Researcher: An isoleucine on a helix of HPr, the phosphocarrier protein of Bacillota, lies among several side chains of a 91-residue minibinder.

The target sequence is MHTVRLESRYGAADGLTPPIAAKIAECASKYKAHLSIVAGGRMTQIESLISVLSMDLRRGLPLTIVAEGPDAEAAAEDMRKLIEG

The starting binder is SRRLLRRIDRLLIILLQYIADPTLYSAAFIQRALAQFRETIDALREEVENIPGGPDDPNDPDDPVVRMFALVRRLRNVYRWLVREVDRIQN

Predicted structure:
């Protein structure tokens, strides 16, 4: 299994708004890799818009993007760009 | 509660599509979708409130019941945001 972990920080000033949450869910859906975000010691799998909205992401919050799968590197980097804004 | 979460997810997608492109749905349909969104969140809250015994540890932010209440609170804030955005488009 190919696993990628990227350290990042949440960038958007207004936190995790519904449009950004939708973009995160859409970004994850483009890849075969399974994406998760680790923040505040909690791992959340990005399975749906609701799973993304369950996270409490604020500007500057440190997080880890975890991607597992054949396209894990591309998925993680695409997600990092989106997360960082 | 999986059934309620799937309904909330579907309604949210419809409402976000409308905000991005208001020509996709009628104003009346969107007002019904907003009402259903709120009603479904209220139903989810009621299900969580009626979980026998409540949270195992109400002070643990990772307790599953505590997490569900936090999600309900987040979804209510999303509802308020959606109402404002729809009002801006329709008025």
């Amino acid at each position: 299994m190919h696993t990628v972990r990227l350290e990042s920080r949440y960038g958007a000033a207004d936190g995790l708004t519904p449009p950004i949450a939708a973009k995160i869910a859409e970004c994850a859906s483009k890849y075969k890799a399974h994406l998760s975000i680790v923040a505040g010691g909690r791992m959340t799998q990005i399975e749906s818009l609701i799973s993304v909205l369950s996270m409490d992401l604020r500007r500057g919050l440190p997080l880890t993007i975890v991607a597992e799968g054949p396209d894990a590197e591309a998925a993680a980097e695409d997600m990092r760009k989106l997360i960082e804004g | 509660s999986r059934r309620l979460l799937r309904r909330i997810d579907r309604l949210l997608i419809i409402l976000l599509q409308y905000i991005a492109d208001p020509t996709l749905y009628s104003a009346a349909f969107i007002q019904r979708a907003l009402a259903q969104f709120r009603e479904t969140i209220d139903a989810l809250r009621e299900e969580v409130e009626n979980i026998p015994g409540g949270p195992d540890d109400p002070n643990d932010p990772d307790d599953p019941v505590v997490r569900m209440f936090a999600l309900v609170r987040r979804l209510r804030n999303v509802y308020r945001w959606l109402v404002r955005e729809v009002d801006r488009i329709q008025n």

How do they meet?

Modeller: That isoleucine, Ile50, forms a nonpolar patch on the target with Leu49, Leu53, Pro18 and Pro19. The binder's first and third helices cover it, while a loop approaches target Arg42. All structures here are computed, and each verdict on binding comes from a prediction about the interface, not a measurement.

Researcher: With the starting design as the baseline, what does L75Y+W81Y do in the third helix?

Modeller: This mutant is predicted to bind far more weakly. In the baseline, binder Trp81 rests on target Pro18 and Pro19, and binder Leu75 grazes target Ile50. The mutant cannot be placed reliably, so its contacts are unknown, and either tyrosine could be responsible.

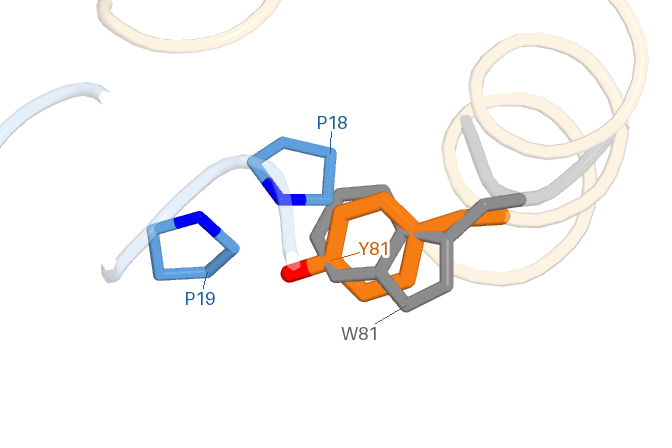
W81Y, with the old side chain gray, the new one orange, and target Pro18 and Pro19 blue. Dashes in these pictures mark polar contacts in a single prediction; the text follows the consensus of the predictions, so the two can differ.

Researcher: And L5W+R67W, in the first and third helices?

Modeller: Predicted binding is much weaker. Binder Trp5 lies against target Ile50, which leucine only brushed, and binder Trp67 meets target Arg42 and Ser54, removing a close pair of positive charges. These apparent gains leave the loss unexplained.

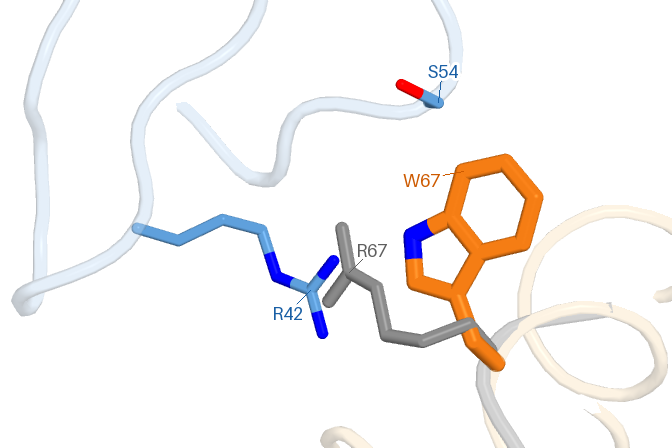
R67W beside target Arg42 and Ser54.

Researcher: What about I8L in the first helix?

Modeller: It is predicted to bind more tightly and becomes the baseline. Both side chains contact target Ile50. Leucine branches farther from the backbone than isoleucine, which may let it fit better, and it generally suits helices.

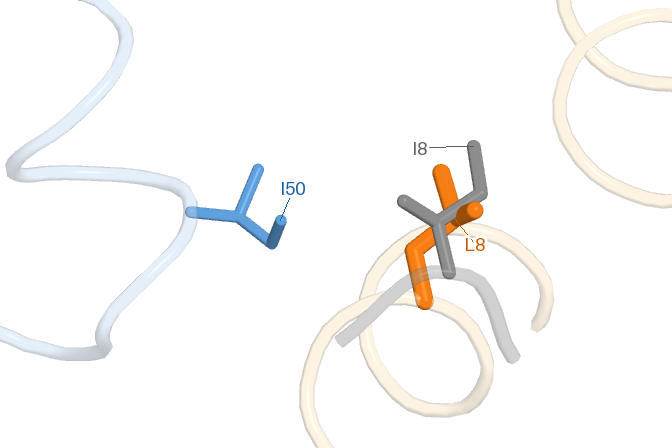
I8L beside target Ile50.

Researcher: And L8V at the same position?

Modeller: That ranks lower, so Leu8 stays. Valine still reaches target Ile50, but it is smaller and, like isoleucine, branches next to the backbone. The comparison suggests that shape matters here as well as nonpolar character.

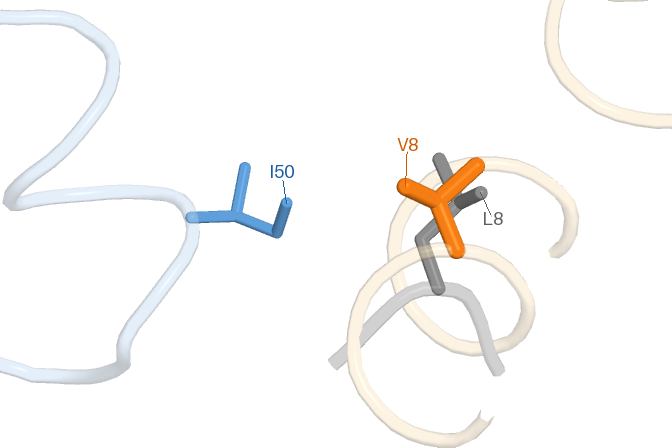
L8V beside target Ile50.

Researcher: How does R67Q fare?

Modeller: Predicted binding is about the same, and the baseline keeps Arg67. Glutamine stays against target Arg42 without the charge repulsion, but binder Arg74 loses a salt bridge to target Asp56. The effects may cancel, or both may be small.

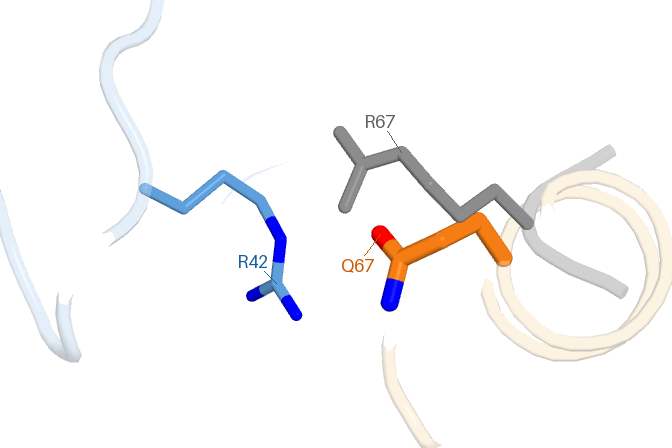
R67Q beside target Arg42.

Researcher: What happens with R74Q, farther along the third helix?

Modeller: It ranks about level and is not kept. Binder Arg74 hydrogen-bonds to the backbone of target Leu53, lies against Ser54 and pairs with Asp56. Glutamine only skims target Leu16 and Leu53, so arginine's contacts seem to bring little net benefit, perhaps because water competes for them.

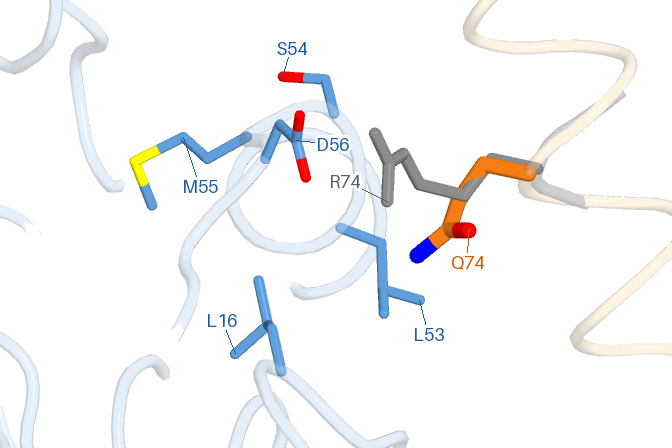
R74Q with target Leu16, Leu53, Ser54, Met55 and Asp56.

Researcher: And D56K+R74K, which also changes the binder's own Asp56?

Modeller: The pair is computed to be favorable, and both substitutions join the baseline. Binder Lys74 gives up arginine's contacts and hydrogen-bonds to the backbone of target Ser54 and Met55. Carbonyls at a helix end are good partners for a positive charge. Binder position 56, in a loop, has no lasting target contact before or after, but its charge reversal could act at a distance, so neither substitution gets sole credit.

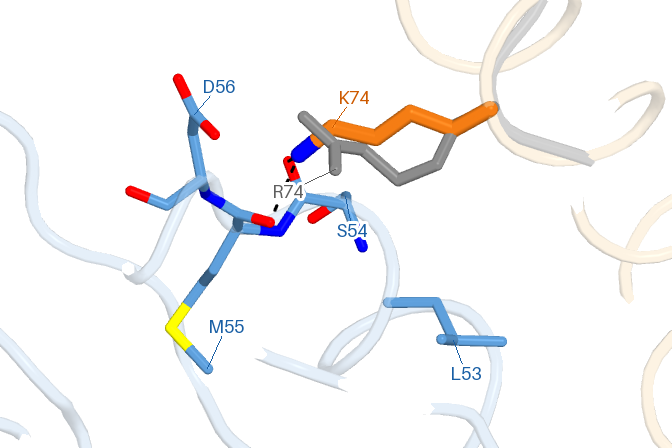
R74K with target Leu53, Ser54, Met55 and Asp56.

Researcher: What does S1M+K74R give?

Modeller: Weaker predicted binding. The binder's first residue makes no stable target contact in either form. Binder Arg74 regains the salt bridge to target Asp56 and bonds to the backbone of Leu53 and Met55 instead of Ser54 and Met55. That hints at a preference for lysine, although methionine may contribute.

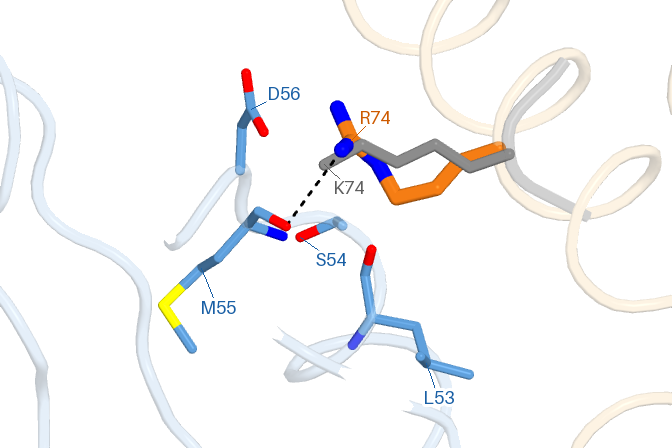
K74R with target Leu53, Ser54, Met55 and Asp56.

Researcher: How about L12H in the first helix?

Modeller: It is computed to be strongly unfavorable. Histidine touches target Leu49 as leucine did, but binder Leu8 loses target Ile50, binder Leu16 loses target Pro18, and binder Asp9 loses its hydrogen bond to target Leu49. New contacts from the third helix do not compensate. A polar ring probably sits poorly on this nonpolar patch and unsettles its neighbors.

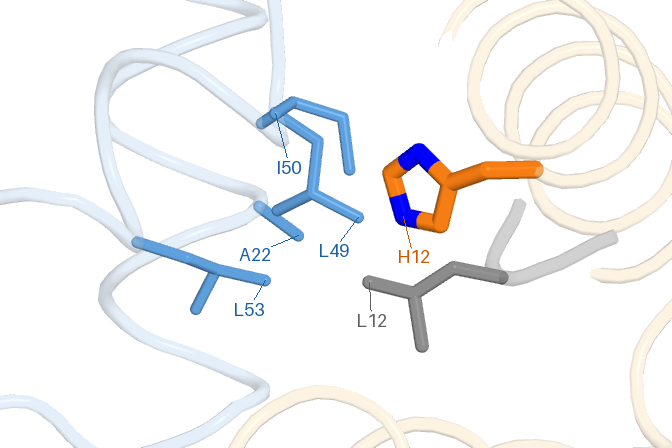
L12H among target Ala22, Leu49, Ile50 and Leu53.

Researcher: And Q17E, on the same helix?

Modeller: Predicted binding is essentially unchanged, and Gln17 stays. Neither side chain engages the target consistently, which probably explains why the added charge is tolerated.

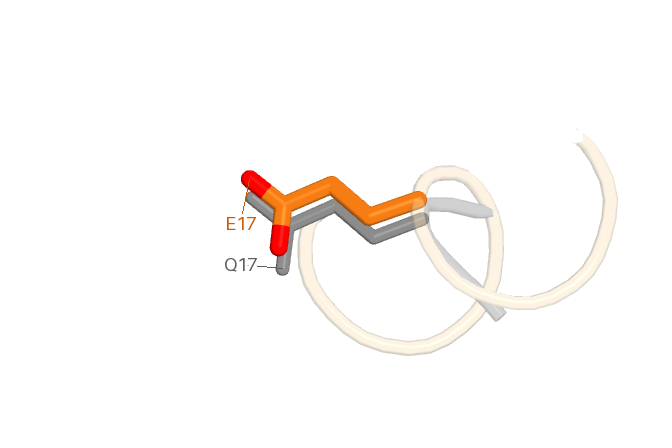
Q17E, with no target residue near enough to show.

Researcher: What comes of D62L+K74R?

Modeller: This mutant ranks lower. Asp62, in a binder loop, forms a salt bridge with target Arg42, which leucine hardly reaches. Binder Arg74 bonds to the backbone of target Leu53 in place of lysine's Ser54 and Met55. Either change could account for the decline.

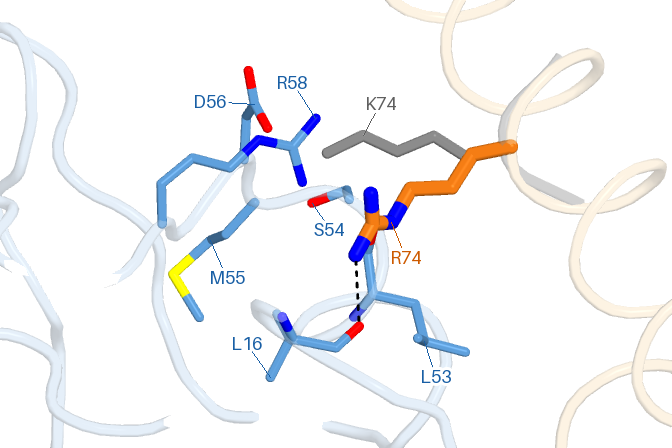
K74R with target Leu53, Ser54, Met55, Asp56 and Arg58.

Researcher: And R67Y+L71I, a turn apart in the third helix?

Modeller: It is predicted to bind more weakly. Binder Tyr67 keeps contact with target Arg42 and adds a hydrogen bond to Ser54. However, binder Leu71 spans target Ile50 and Ser54, whereas isoleucine reaches only Ser54. That lost nonpolar contact is a plausible cause, though the pair does not isolate it.

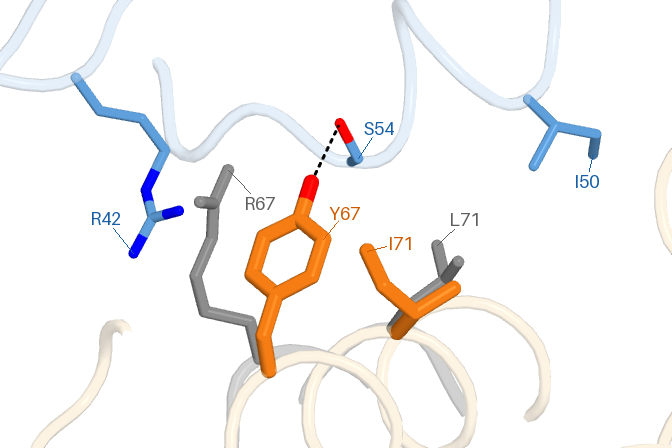
R67Y+L71I with target Arg42, Ile50 and Ser54.

Researcher: What does S26P do?

Modeller: The ranking hardly moves, and the baseline stands. Neither residue holds a contact with the target, and this binder loop presumably accommodates proline's rigid backbone.

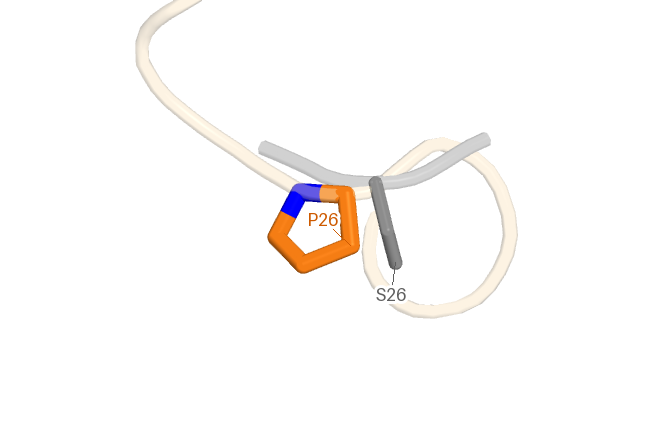
S26P, with no target residue close enough to draw.

Researcher: And F69Q in the third helix?

Modeller: Predicted binding stays similar, and Phe69 is retained. Trading an aromatic ring for an amide is a substantial chemical change, but neither has a steady partner on the target.

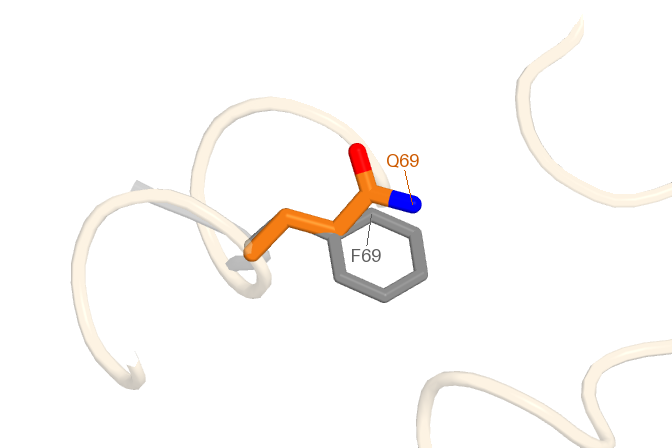
F69Q, with no target residue within drawing range.

Researcher: How does L8R+L71E compare?

Modeller: It ranks far lower. Both binder leucines lie against target Ile50; Arg8 now only grazes it, and binder Glu71 sits near the likewise negative target Glu47. The binder shifts, gaining other contacts along its first helix, while its Asp9 loses its hold on target Leu49 and Ile50. Charges seem poorly suited to covering this isoleucine.

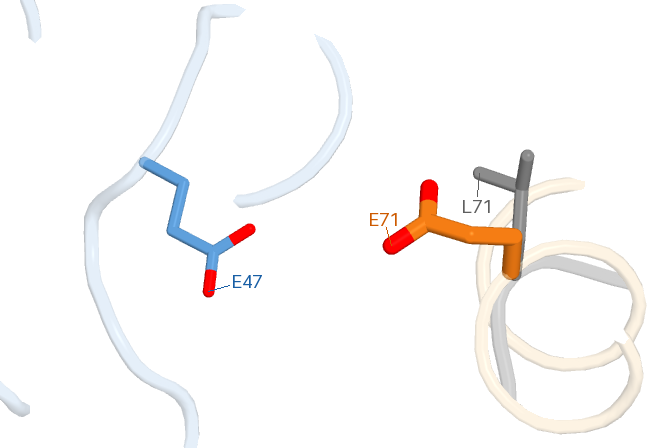
L71E near target Glu47, with the old binder superposed on the new pose.

Researcher: What about D9F in the first helix?

Modeller: Predicted binding is far weaker. Binder Asp9 hydrogen-bonds to the backbone of target Leu49 and Ile50, at the start of a helix, where free amide groups suit a carboxylate. Phenylalanine leans on Leu49 but cannot make those bonds, which probably drives the loss. Binder Leu8 also leaves target Ile50, and binder Lys74 loses its bond to target Ser54.

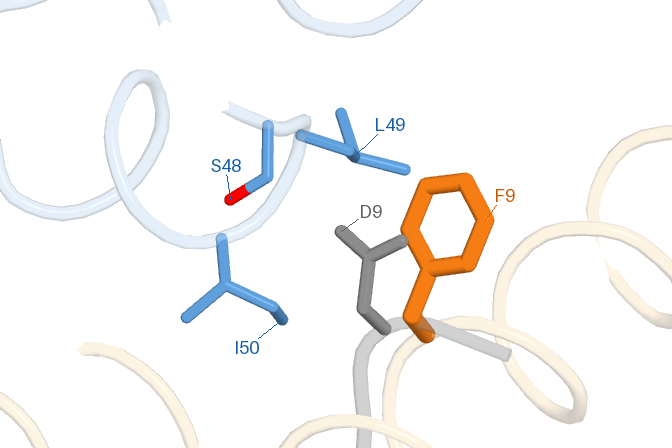
D9F with target Ser48, Leu49 and Ile50.

Researcher: And D62E+R67Q?

Modeller: It ranks alongside the baseline and is not adopted. Binder Glu62 keeps the negative charge but loses the salt bridge to target Arg42, while binder Gln67 replaces a like charge with a hydrogen bond to that arginine. One may offset the other.

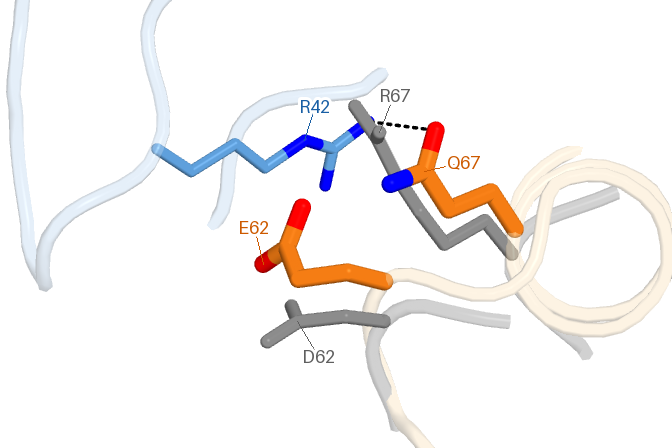
D62E+R67Q around target Arg42.

Researcher: What is the result for L8F+K74Y?

Modeller: It is computed to be highly unfavorable. The baseline has binder Leu8 on target Ile50 and binder Lys74 at the backbone of target Ser54 and Met55. The rings may be too bulky, but the mutant has no dependable bound arrangement to show this.

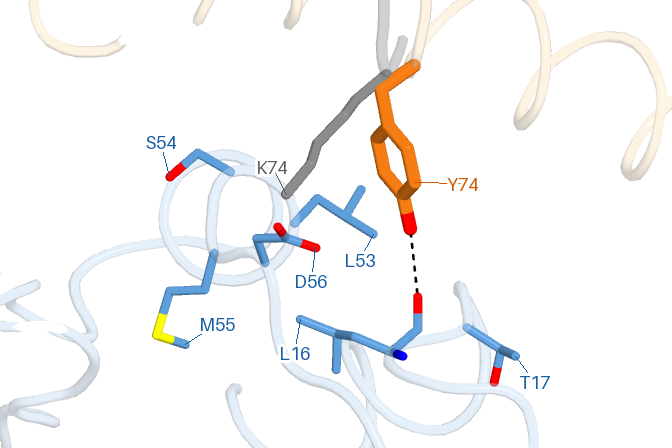
K74Y with target Leu16, Thr17, Leu53, Ser54, Met55 and Asp56.

Researcher: And L16F+R67L?

Modeller: The mutant is predicted to bind more weakly. Binder Phe16 extends leucine's contact with target Pro18 to Ala22 and Leu49, while binder Leu67 largely loses touch with target Arg42. Meanwhile, binder Leu8 loses target Ile50, binder Asp9 loses its bond to that residue, and binder Val78 leaves target Pro18. The larger ring may push its neighbors away, though Leu67 could share the blame.

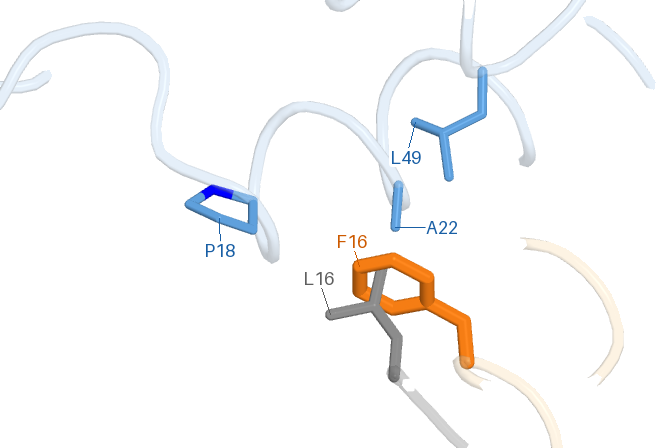
L16F with target Pro18, Ala22 and Leu49.

Researcher: Which design is best overall?

Modeller: The one carrying I8L+D56K+R74K, which is predicted to bind far more tightly than the start and has a confidently modelled interface.

Its sequence is SRRLLRRLDRLLIILLQYIADPTLYSAAFIQRALAQFRETIDALREEVENIPGGPKDPNDPDDPVVRMFALVRKLRNVYRWLVREVDRIQN

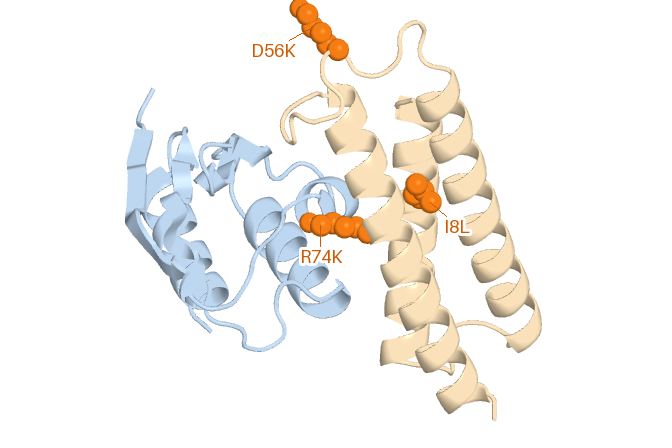
The final complex, with the target pale blue, the binder pale orange, and the side chains changed by I8L+D56K+R74K as orange spheres.

Researcher: So what does this target want from a binder?

Modeller: The predictions favor leucines at binder positions 8, 12 and 71 over target Leu49 and Ile50, with binder Asp9 bonding to their backbone. Binder Leu16, Val78 and Trp81 cover the area around target Pro18, though their separate contributions are untested. At the edge, the best design has binder Lys74 at the backbone of target Ser54 and Met55, favored together with binder Lys56, and binder Asp62 facing target Arg42.

Binder positions 17, 26 and 69 tolerate the substitutions tried, and 67 accepts glutamine. The predictions argue against removing the carboxylate at 9, putting polar or charged groups in place of the central leucines, or crowding the interface with new aromatic rings, even when they add contacts.